The target is a *Pseudomonas* protein of the SOS response-associated peptidase family. Its binding site consists mostly of loops, bordered by short stretches of strand and helix.

Target sequence: MCECIAQLYSSDAYLHCLAHGAWPPELTGTQPLESVGPGGSRVCPDLRDHHHIIRPNHRLAAVMNRNGELCCQHVRWGWSPVWSMGTRPPLTHLPLEIVMRSKVFDRMRSTGRAVVAVDGWFDFSLDNTSTGAGRFTYKRPVGGEPTYLAALAQVSESPSGCNGLVLVTYGGGGALGPLQLLALDRDSAMRWLDPSLDWQQALELASRNSDADQNFETVAARQRFNVRR

Starting minibinder, 78 residues: SLDEKYRKYDDDGNPYLSNLDMEEYVELFKEQQKEFKEYLRKNGGKPPPGSDGEDIKKIDPDDDDYFLTDEELDDILQ

The predicted pose of the binder on its target:
Amino acid sequence: MCECIAQLYSSDAYLHCLAHGAWPPELTGTQPLESVGPGGSRVCPDLRDHHHIIRPNHRLAAVMNRNGELCCQHVRWGWSPVWSMGTRPPLTHLPLEIVMRSKVFDRMRSTGRAVVAVDGWFDFSLDNTSTGAGRFTYKRPVGGEPTYLAALAQVSESPSGCNGLVLVTYGGGGALGPLQLLALDRDSAMRWLDPSLDWQQALELASRNSDADQNFETVAARQRFNVRR
Amino acid sequence: SLDEKYRKYDDDGNPYLSNLDMEEYVELFKEQQKEFKEYLRKNGGKPPPGSDGEDIKKIDPDDDDYFLTDEELDDILQ
């Protein structure tokens, strides 16, 4: 269950990395933003760093393609469809199969394509205890490059009350388990930002990225807490 | 009931929905489309206004090209 994301670099650095395939020169060969623990192991970011660890209903940096130009925009993580606005809570995630196949999303698919560049994200897992206690785990790319979470955003002025971003999920199909974030490498992120990408192409892109677990490492977070009732 | 089961709250106490599985999303959208169509029928095809009171284009609640049928939504589970 993805509860928050880590954006440890500036939005300009992410935009440069996406546009050029490399970090800006001032960051190349410098220390990573993440700490390295004893024995060379990387430690996860501090969950209390609210400047870099973004939670739902807070603004995150998203990259969108506007008339052939990549731009960064800060968008609320949480989207309210017009049919649920004021009556149901906002959604933070939507499955690829729904957003790419439903005509309800035609406008959002054509004008709302976004990627959320992240250094990693936190999943929460409950312990097997009866207390509801659990632990965050932090997942990040092993090579230190950002990964790009597929997203759709409504950032139009009308209706502005619906404005927000959903992360697109894929996998876990049907009753077989939780949906996964659609984490893209740079080239796949650029394809996702192409408004002409259709359902068959999106499925191919998702399938190509579905075995990416070998490109990621998982680190247990130091913090534990009880799940709020 | 899905709203209660999957409701989470941000640091400011605002609710959001997270981590539904595919069957739960299909069920949610069936319910939401039904409620939205009923709203449109009662309001002459006019959706709820935006937060700034802007006019929104009328939507035909019987437009089969705009709304997915229950069968089309169930087909996603296949």

All structures and binding outcomes here were computed, with nothing measured at the bench. Each mutant was made from the baseline, the best design up to that point, and its changes were dropped unless described as kept.

## Mutant 1: L68I

Binder Leu68, in a loop, rested against target Ser102. The L68I variant was predicted to bind the target better and became the baseline. Ile68 retained that contact and added target Val104 and Phe105, while a shifted pose let binder Tyr16 and Asn19 hydrogen-bond to target Glu3. The β-branched side chain probably fitted this hydrophobic patch more closely.

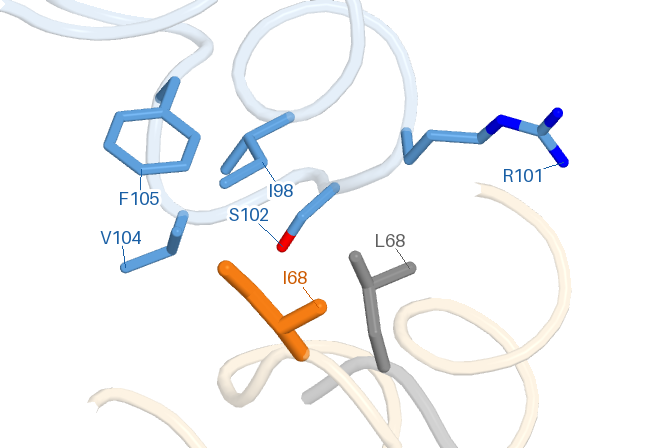
L68I near target Ser102, Val104 and Phe105, with the old side chain gray, the new one orange and target residues blue. These views use one predicted model apiece and draw its polar contacts as dashes; the text follows the consensus of the predictions, so the two can differ.

## Mutant 2: D10L+F36L+Q78N

Binder strand residue Asp10 hydrogen-bonded to target Asn57, Phe36 in helix 2 lay against target Val82, Trp83 and Met85, and terminal Gln78 grazed target Gly174. D10L+F36L+Q78N left the binder's predicted hold far looser than the baseline's. The pose shifted, Leu10 and Asn78 had no lasting contacts, and Leu36 kept only target Trp83. The lost hydrogen bond and reduced packing may both have contributed.

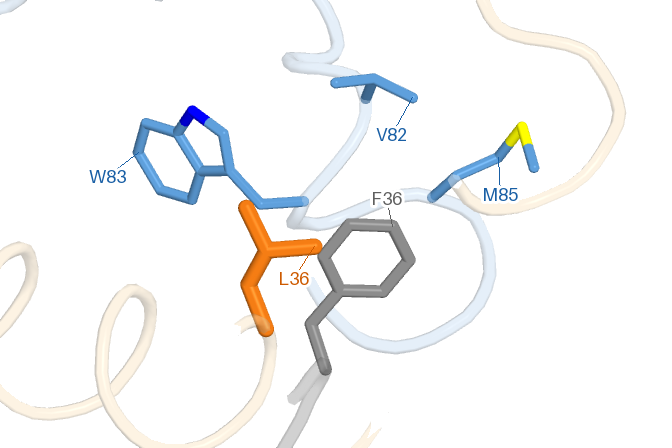
F36L beside target Val82, Trp83 and Met85.

## Mutant 3: L17F+F36N+Y66L

Binder loop residue Leu17 touched target Pro89 and Leu91 and made backbone hydrogen bonds with target Pro90 and Thr92. Binder Phe36 covered the patch around target Trp83, and loop residue Tyr66 skimmed target Val82 and Val104. The variant showed greatly reduced binding in the prediction. In a shifted pose, Phe17 kept only target Pro89, Asn36 met target Ser84 and Thr87, and Leu66 stayed peripheral. Losing the backbone pairing was a plausible cause, though no change was isolated.

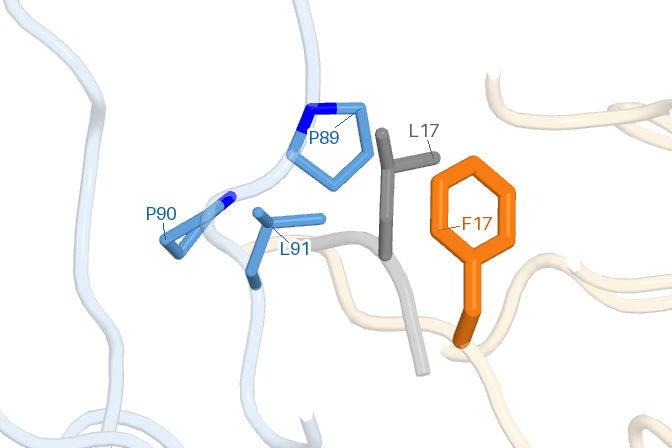
L17F with target Pro89, Pro90 and Leu91.

## Mutant 4: D10Y

Binder Asp10, the hydrogen-bond partner of target Asn57, became tyrosine. According to the prediction, D10Y made the binder worse at holding the target. The ring leaned on target Arg55, but the hydrogen bond disappeared and the binder shifted. Aromatic packing apparently could not replace the short polar link.

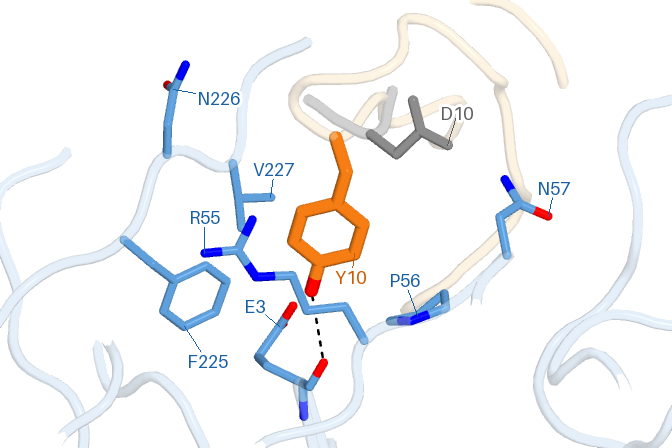
D10Y near target Arg55, Pro56 and Asn57.

## Mutant 5: Y16H

Tyr16, in the binder's second strand, packed against target Pro56 and Thr92 and hydrogen-bonded to target Glu3. Following Y16H, the binder was expected to bind much more weakly. His16 found no stable partner, and the binder's N-terminal segment lost contacts with target Arg88 and Pro89. The smaller, more polar ring probably failed to fill tyrosine's place.

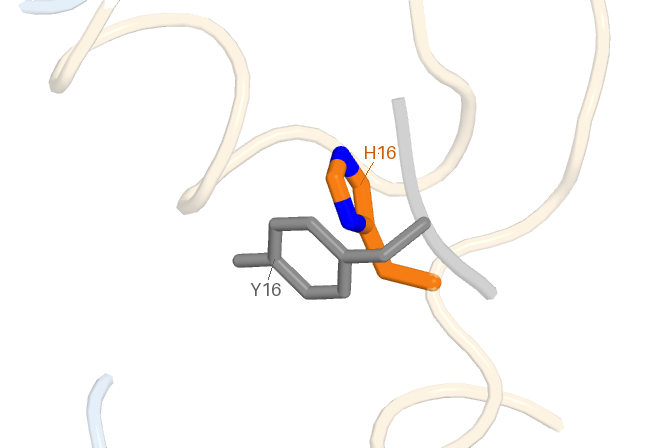
Y16H, with the old binder laid onto the new pose and no target residue close enough to draw.

## Mutant 6: L20I+F29H+F36M

Binder loop residue Leu20 brushed target Leu179. In helix 2, Phe29 sat among target Trp83, Leu91, Leu94 and Ile98, and Phe36 adjoined target Val82, Trp83 and Met85. The variant was predicted to bind far worse. It could not be placed reliably, so its contacts were unknown. A polar histidine in that hydrophobic pocket was a likely liability, although the other changes may have mattered.

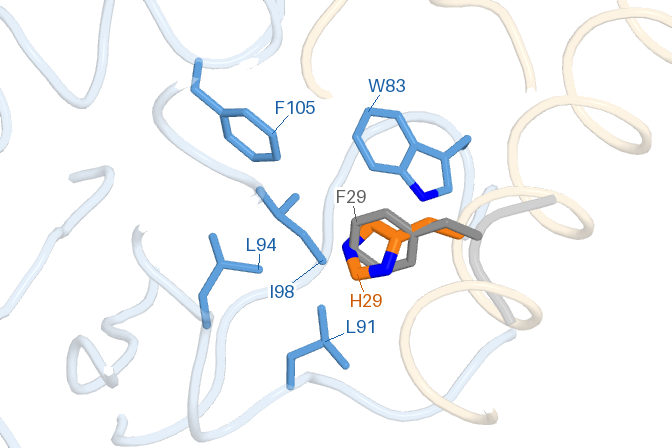
F29H, with the variant laid onto the earlier pose, among target Trp83, Leu91, Leu94, Ile98 and Phe105.

## Mutant 7: K8Q+L20K+M22L

Binder strand residue Lys8 formed a salt bridge with target Glu3, Leu20 grazed target Leu179, and Met22 in helix 2 contacted target Pro95, Glu97 and Ile98. Together the changes left the modelled hold far looser. The pose shifted: Gln8 lost contact, Lys20 just reached target Met1, and Leu22 moved to target Gly173 and Leu179. The missing salt bridge may explain part of the loss.

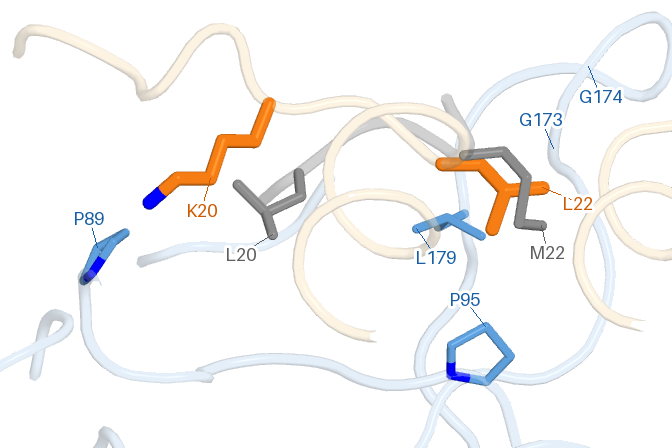
M22L and L20K near target Pro95, Gly173 and Leu179, with the old binder laid onto the new pose.

## Mutant 8: Y25N+Q33Y+F36M

In binder helix 2, Tyr25 hydrogen-bonded to the backbone of target His93 and touched target Pro95, Ile98 and Leu179, while Gln33 and Phe36 both met target Trp83. The variant showed sharply reduced predicted binding. It docked differently, with Asn25 against target Leu91 to His93, Tyr33 against target Ile98, Ser102 and Phe105, and Met36 on target Trp83. Less hydrophobic bulk at position 25 may have undermined the original arrangement.

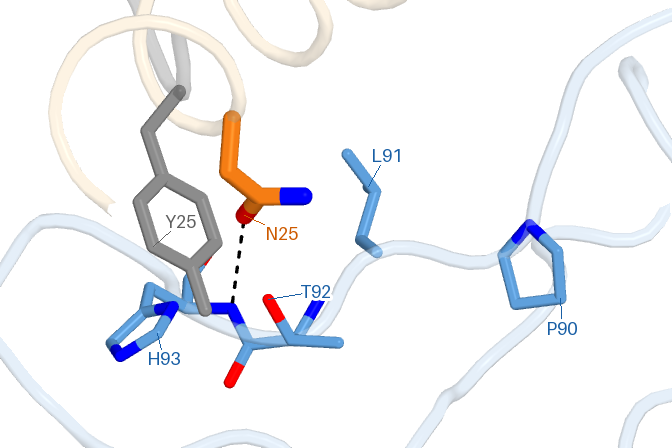
Y25N beside target Leu91, Thr92 and His93, with the old binder laid onto the new pose.

## Mutant 9: Y16R

Arginine replaced binder Tyr16, which had engaged target Glu3, Pro56 and Thr92. According to the prediction, Y16R made the binder far worse at holding the target. The pose shifted, and Arg16 only grazed target Glu3 and Val227, forming no salt bridge. As with histidine, the lost packing suggested a need for a large aromatic ring.

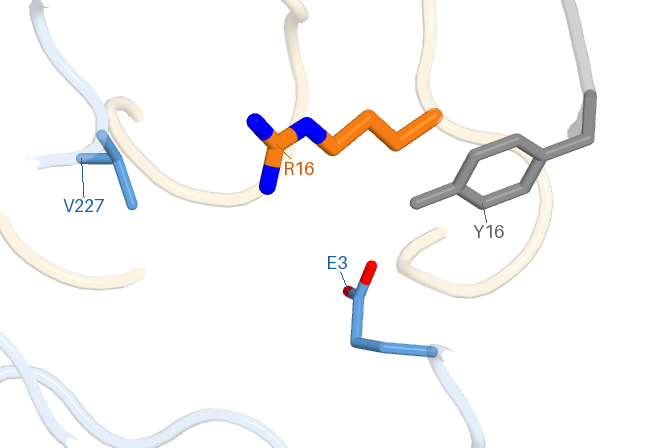
Y16R near target Glu3 and Val227, with the old binder laid onto the new pose.

## Mutant 10: D10R

This change reversed the charge of binder Asp10, opposite target Asn57. Following D10R, the binder was predicted to bind more weakly. Arg10 made no steady contact, and binder Asp3 and Arg7 slipped off target Pro89. A long cationic side chain seemed unable to reproduce aspartate's hydrogen bond.

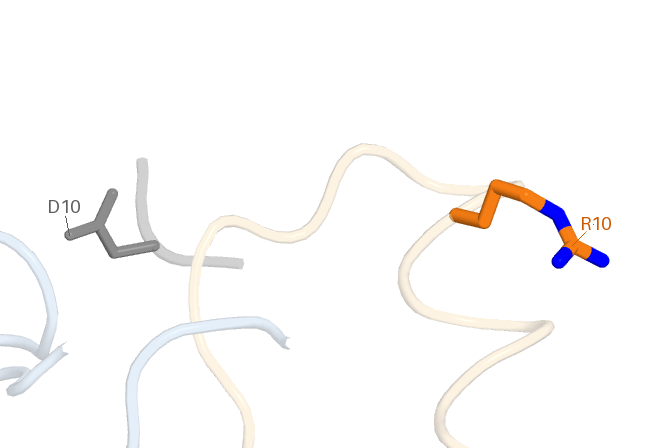
D10R, with the old binder laid onto the new pose and no target residue within drawing distance.

## Mutant 11: M22L

Binder Met22, lying against target Pro95, Glu97 and Ile98, was now changed alone. The M22L variant was predicted to bind better, and the change joined L68I in the baseline. Leu22 preserved those contacts and added target Ala175, perhaps because the less flexible leucine settled more readily there. Mutant 7's loss therefore probably arose from its other changes or from the combination.

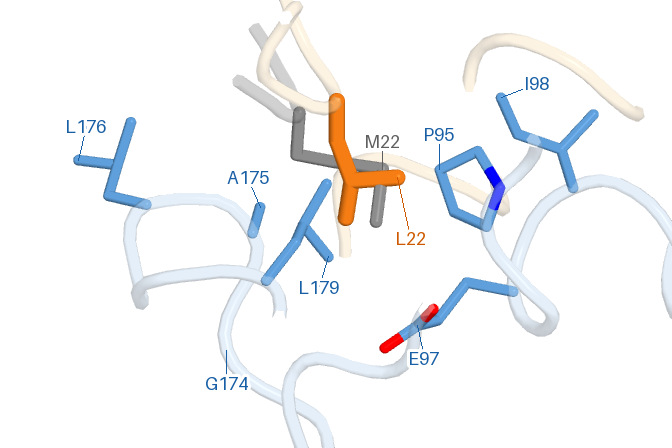
M22L with target Pro95, Glu97, Ile98 and Ala175.

## Mutant 12: K8L

Binder Lys8, salt-bridged to target Glu3, became leucine. K8L left the computed hold looser than the new baseline's. Leu8 touched target Val227 instead, a nonpolar contact that apparently did not make up for the lost charge pair.

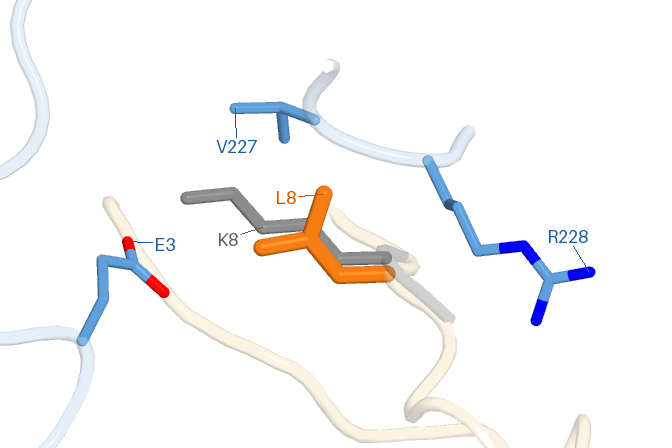
K8L near target Glu3, Val227 and Arg228.

## Mutant 13: N19Y

Binder loop residue Asn19 touched target Met1 and hydrogen-bonded to target Glu3. The N19Y variant showed reduced binding in the model. Tyr19 contacted a wider surface and hydrogen-bonded to target Cys2 and His93, so its new contacts did not explain the decline. The cost may have lain in the lost Glu3 bond, or in binder Ile68 and Glu72 losing contacts around target Arg101 to Phe105.

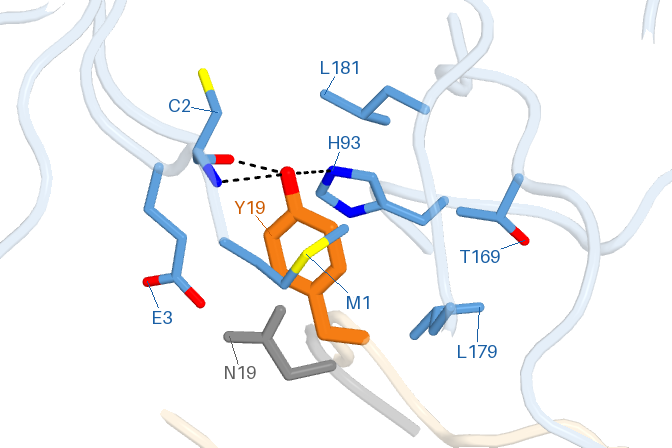
N19Y among target Met1, Cys2, Glu3 and His93.

## Mutant 14: P15G

Pro15, in the binder's second strand, rested on target Pro89 and made a backbone hydrogen bond to target Asn57. According to the prediction, P15G made the binder much worse at holding the target. Gly15 merely skimmed target Pro89 and Pro90 in a shifted pose. Glycine probably removed both a packing surface and the rigidity that positioned this strand.

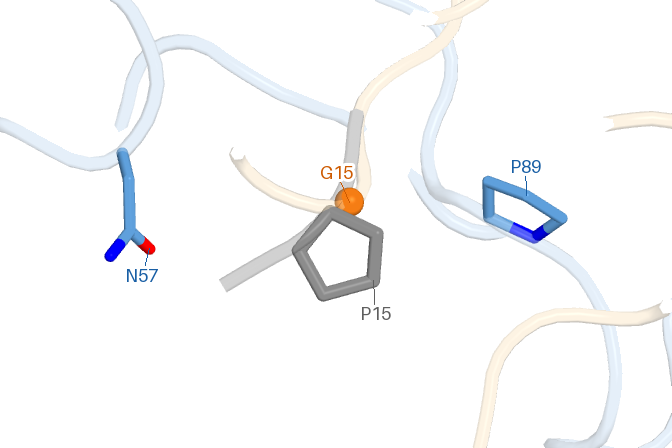
P15G with target Asn57 and Pro89.

## Mutant 15: D10F+S18Y+Y66M

Binder Asp10 and loop residue Ser18 hydrogen-bonded to target Asn57 and Glu3, respectively, while binder Tyr66 lightly touched target Val82, Trp83 and Val104. Following these changes, the binder was expected to bind more weakly. Phe10 lay against target Arg55 and Phe225, Tyr18 had no stable partner, and Met66 remained marginal. The outcome was consistent with D10Y, though the other changes may have contributed.

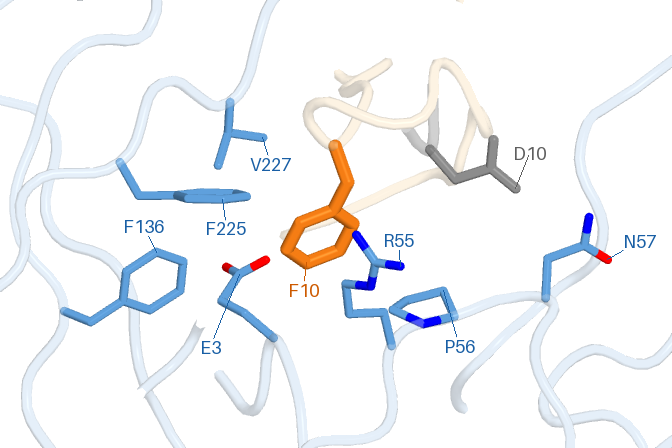
D10F near target Arg55, Asn57 and Phe225.

## Mutant 16: Y25M+Q32Y+D52P

In binder helix 2, Tyr25 engaged target His93, Pro95 and Ile98, and Gln32 touched target Trp83 and Arg88. Binder loop residue Asp52 met target Cys162. The variant was predicted to bind better, and all three changes were kept.

Met25 lost tyrosine's hydrogen bond but lined target His93, Leu94, Pro95 and Ile98. Tyr32 added target Ser84, while Pro52 added target Ser80 and Gly161, with a backbone hydrogen bond to the latter. Broader packing may have outweighed the loss of hydrogen bonds from binder Tyr16 and Ser18 to target Glu3, but no single change could be credited.

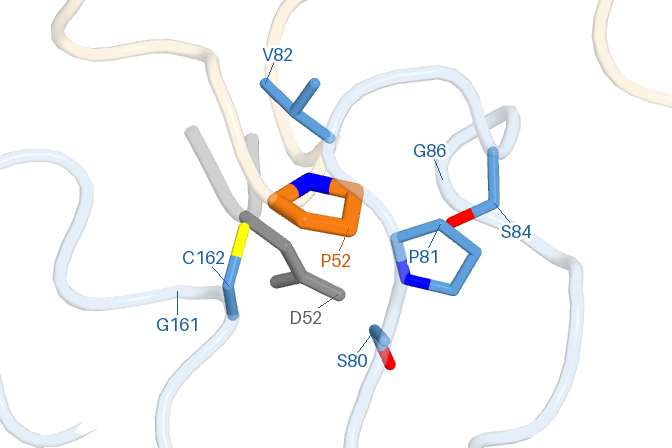
D52P beside target Ser80, Gly161 and Cys162.

## Mutant 17: N19E+I59K+D64S

In the binder's loops, Asn19 hydrogen-bonded to target Glu3, Ile59 grazed target Val82, and Asp64 brushed target Lys103 and Val104. The changes left the predicted hold looser than the baseline's. Glu19 touched target Met1 but brought its negative charge close to target Glu3, and neither Lys59 nor Ser64 held a contact. Repulsion was a plausible contributor, though it was not tested alone.

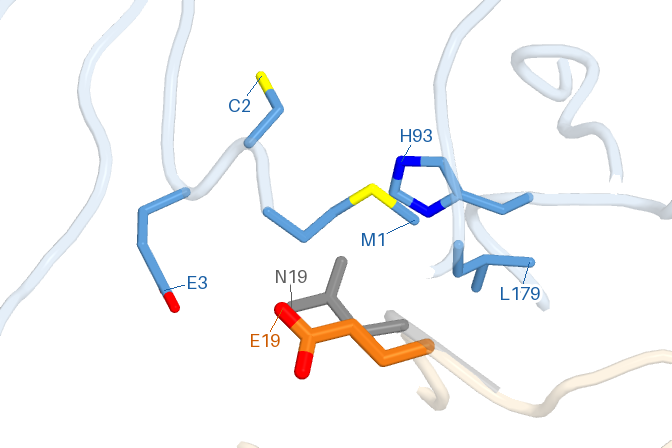
N19E near target Met1, Cys2 and Glu3.

## The best design

Mutant 16 ranked best overall. It carried M22L+Y25M+Q32Y+D52P+L68I and was predicted to bind far better than the start, with a confidently modelled interface.

Final sequence: SLDEKYRKYDDDGNPYLSNLDLEEMVELFKEYQKEFKEYLRKNGGKPPPGSPGEDIKKIDPDDDDYFITDEELDDILQ

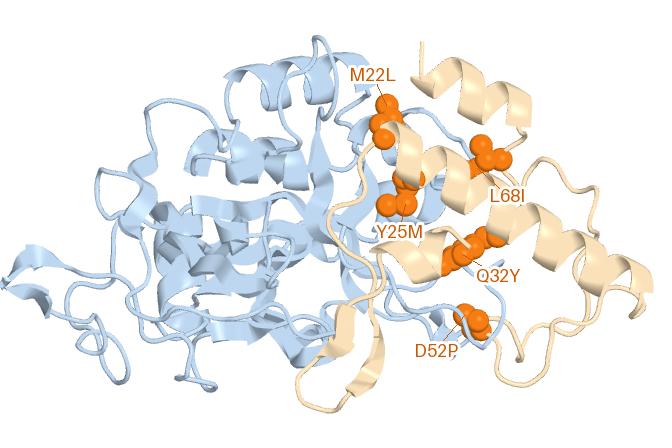
The final complex, with the target pale blue, the binder pale orange and side chains that differ from the start as orange spheres.

## What the target wants from a binder

The predictions favored a hydrophobic helix face against target Trp83 and the stretch from Leu91 to Ile98. On the binder, this meant leucine at 22, methionine at 25 and aromatic rings at 29, 32 and 36, supported by isoleucine at 68 beside target Val104 and proline at 52 beside target Gly161. Of these positions, only 22 and 68 were tested singly.

Along the binder's strands and adjoining loop, the predictions favored Lys8 and a small neutral Asn19 facing target Glu3, Asp10 facing target Asn57, a rigid Pro15 on target Pro89, and an aromatic Tyr16 on target Pro56 and Thr92. Binder Leu17 supplied backbone pairing with target Pro90 and Thr92.

They disfavored replacing binder Pro15 or Tyr16, removing the charge at 8, and putting bulky residues at 10 or 19, even when that added contacts. Combined changes also cautioned, less directly, against small polar residues at 25, 29 or 36 and against an acidic side chain next to target Glu3.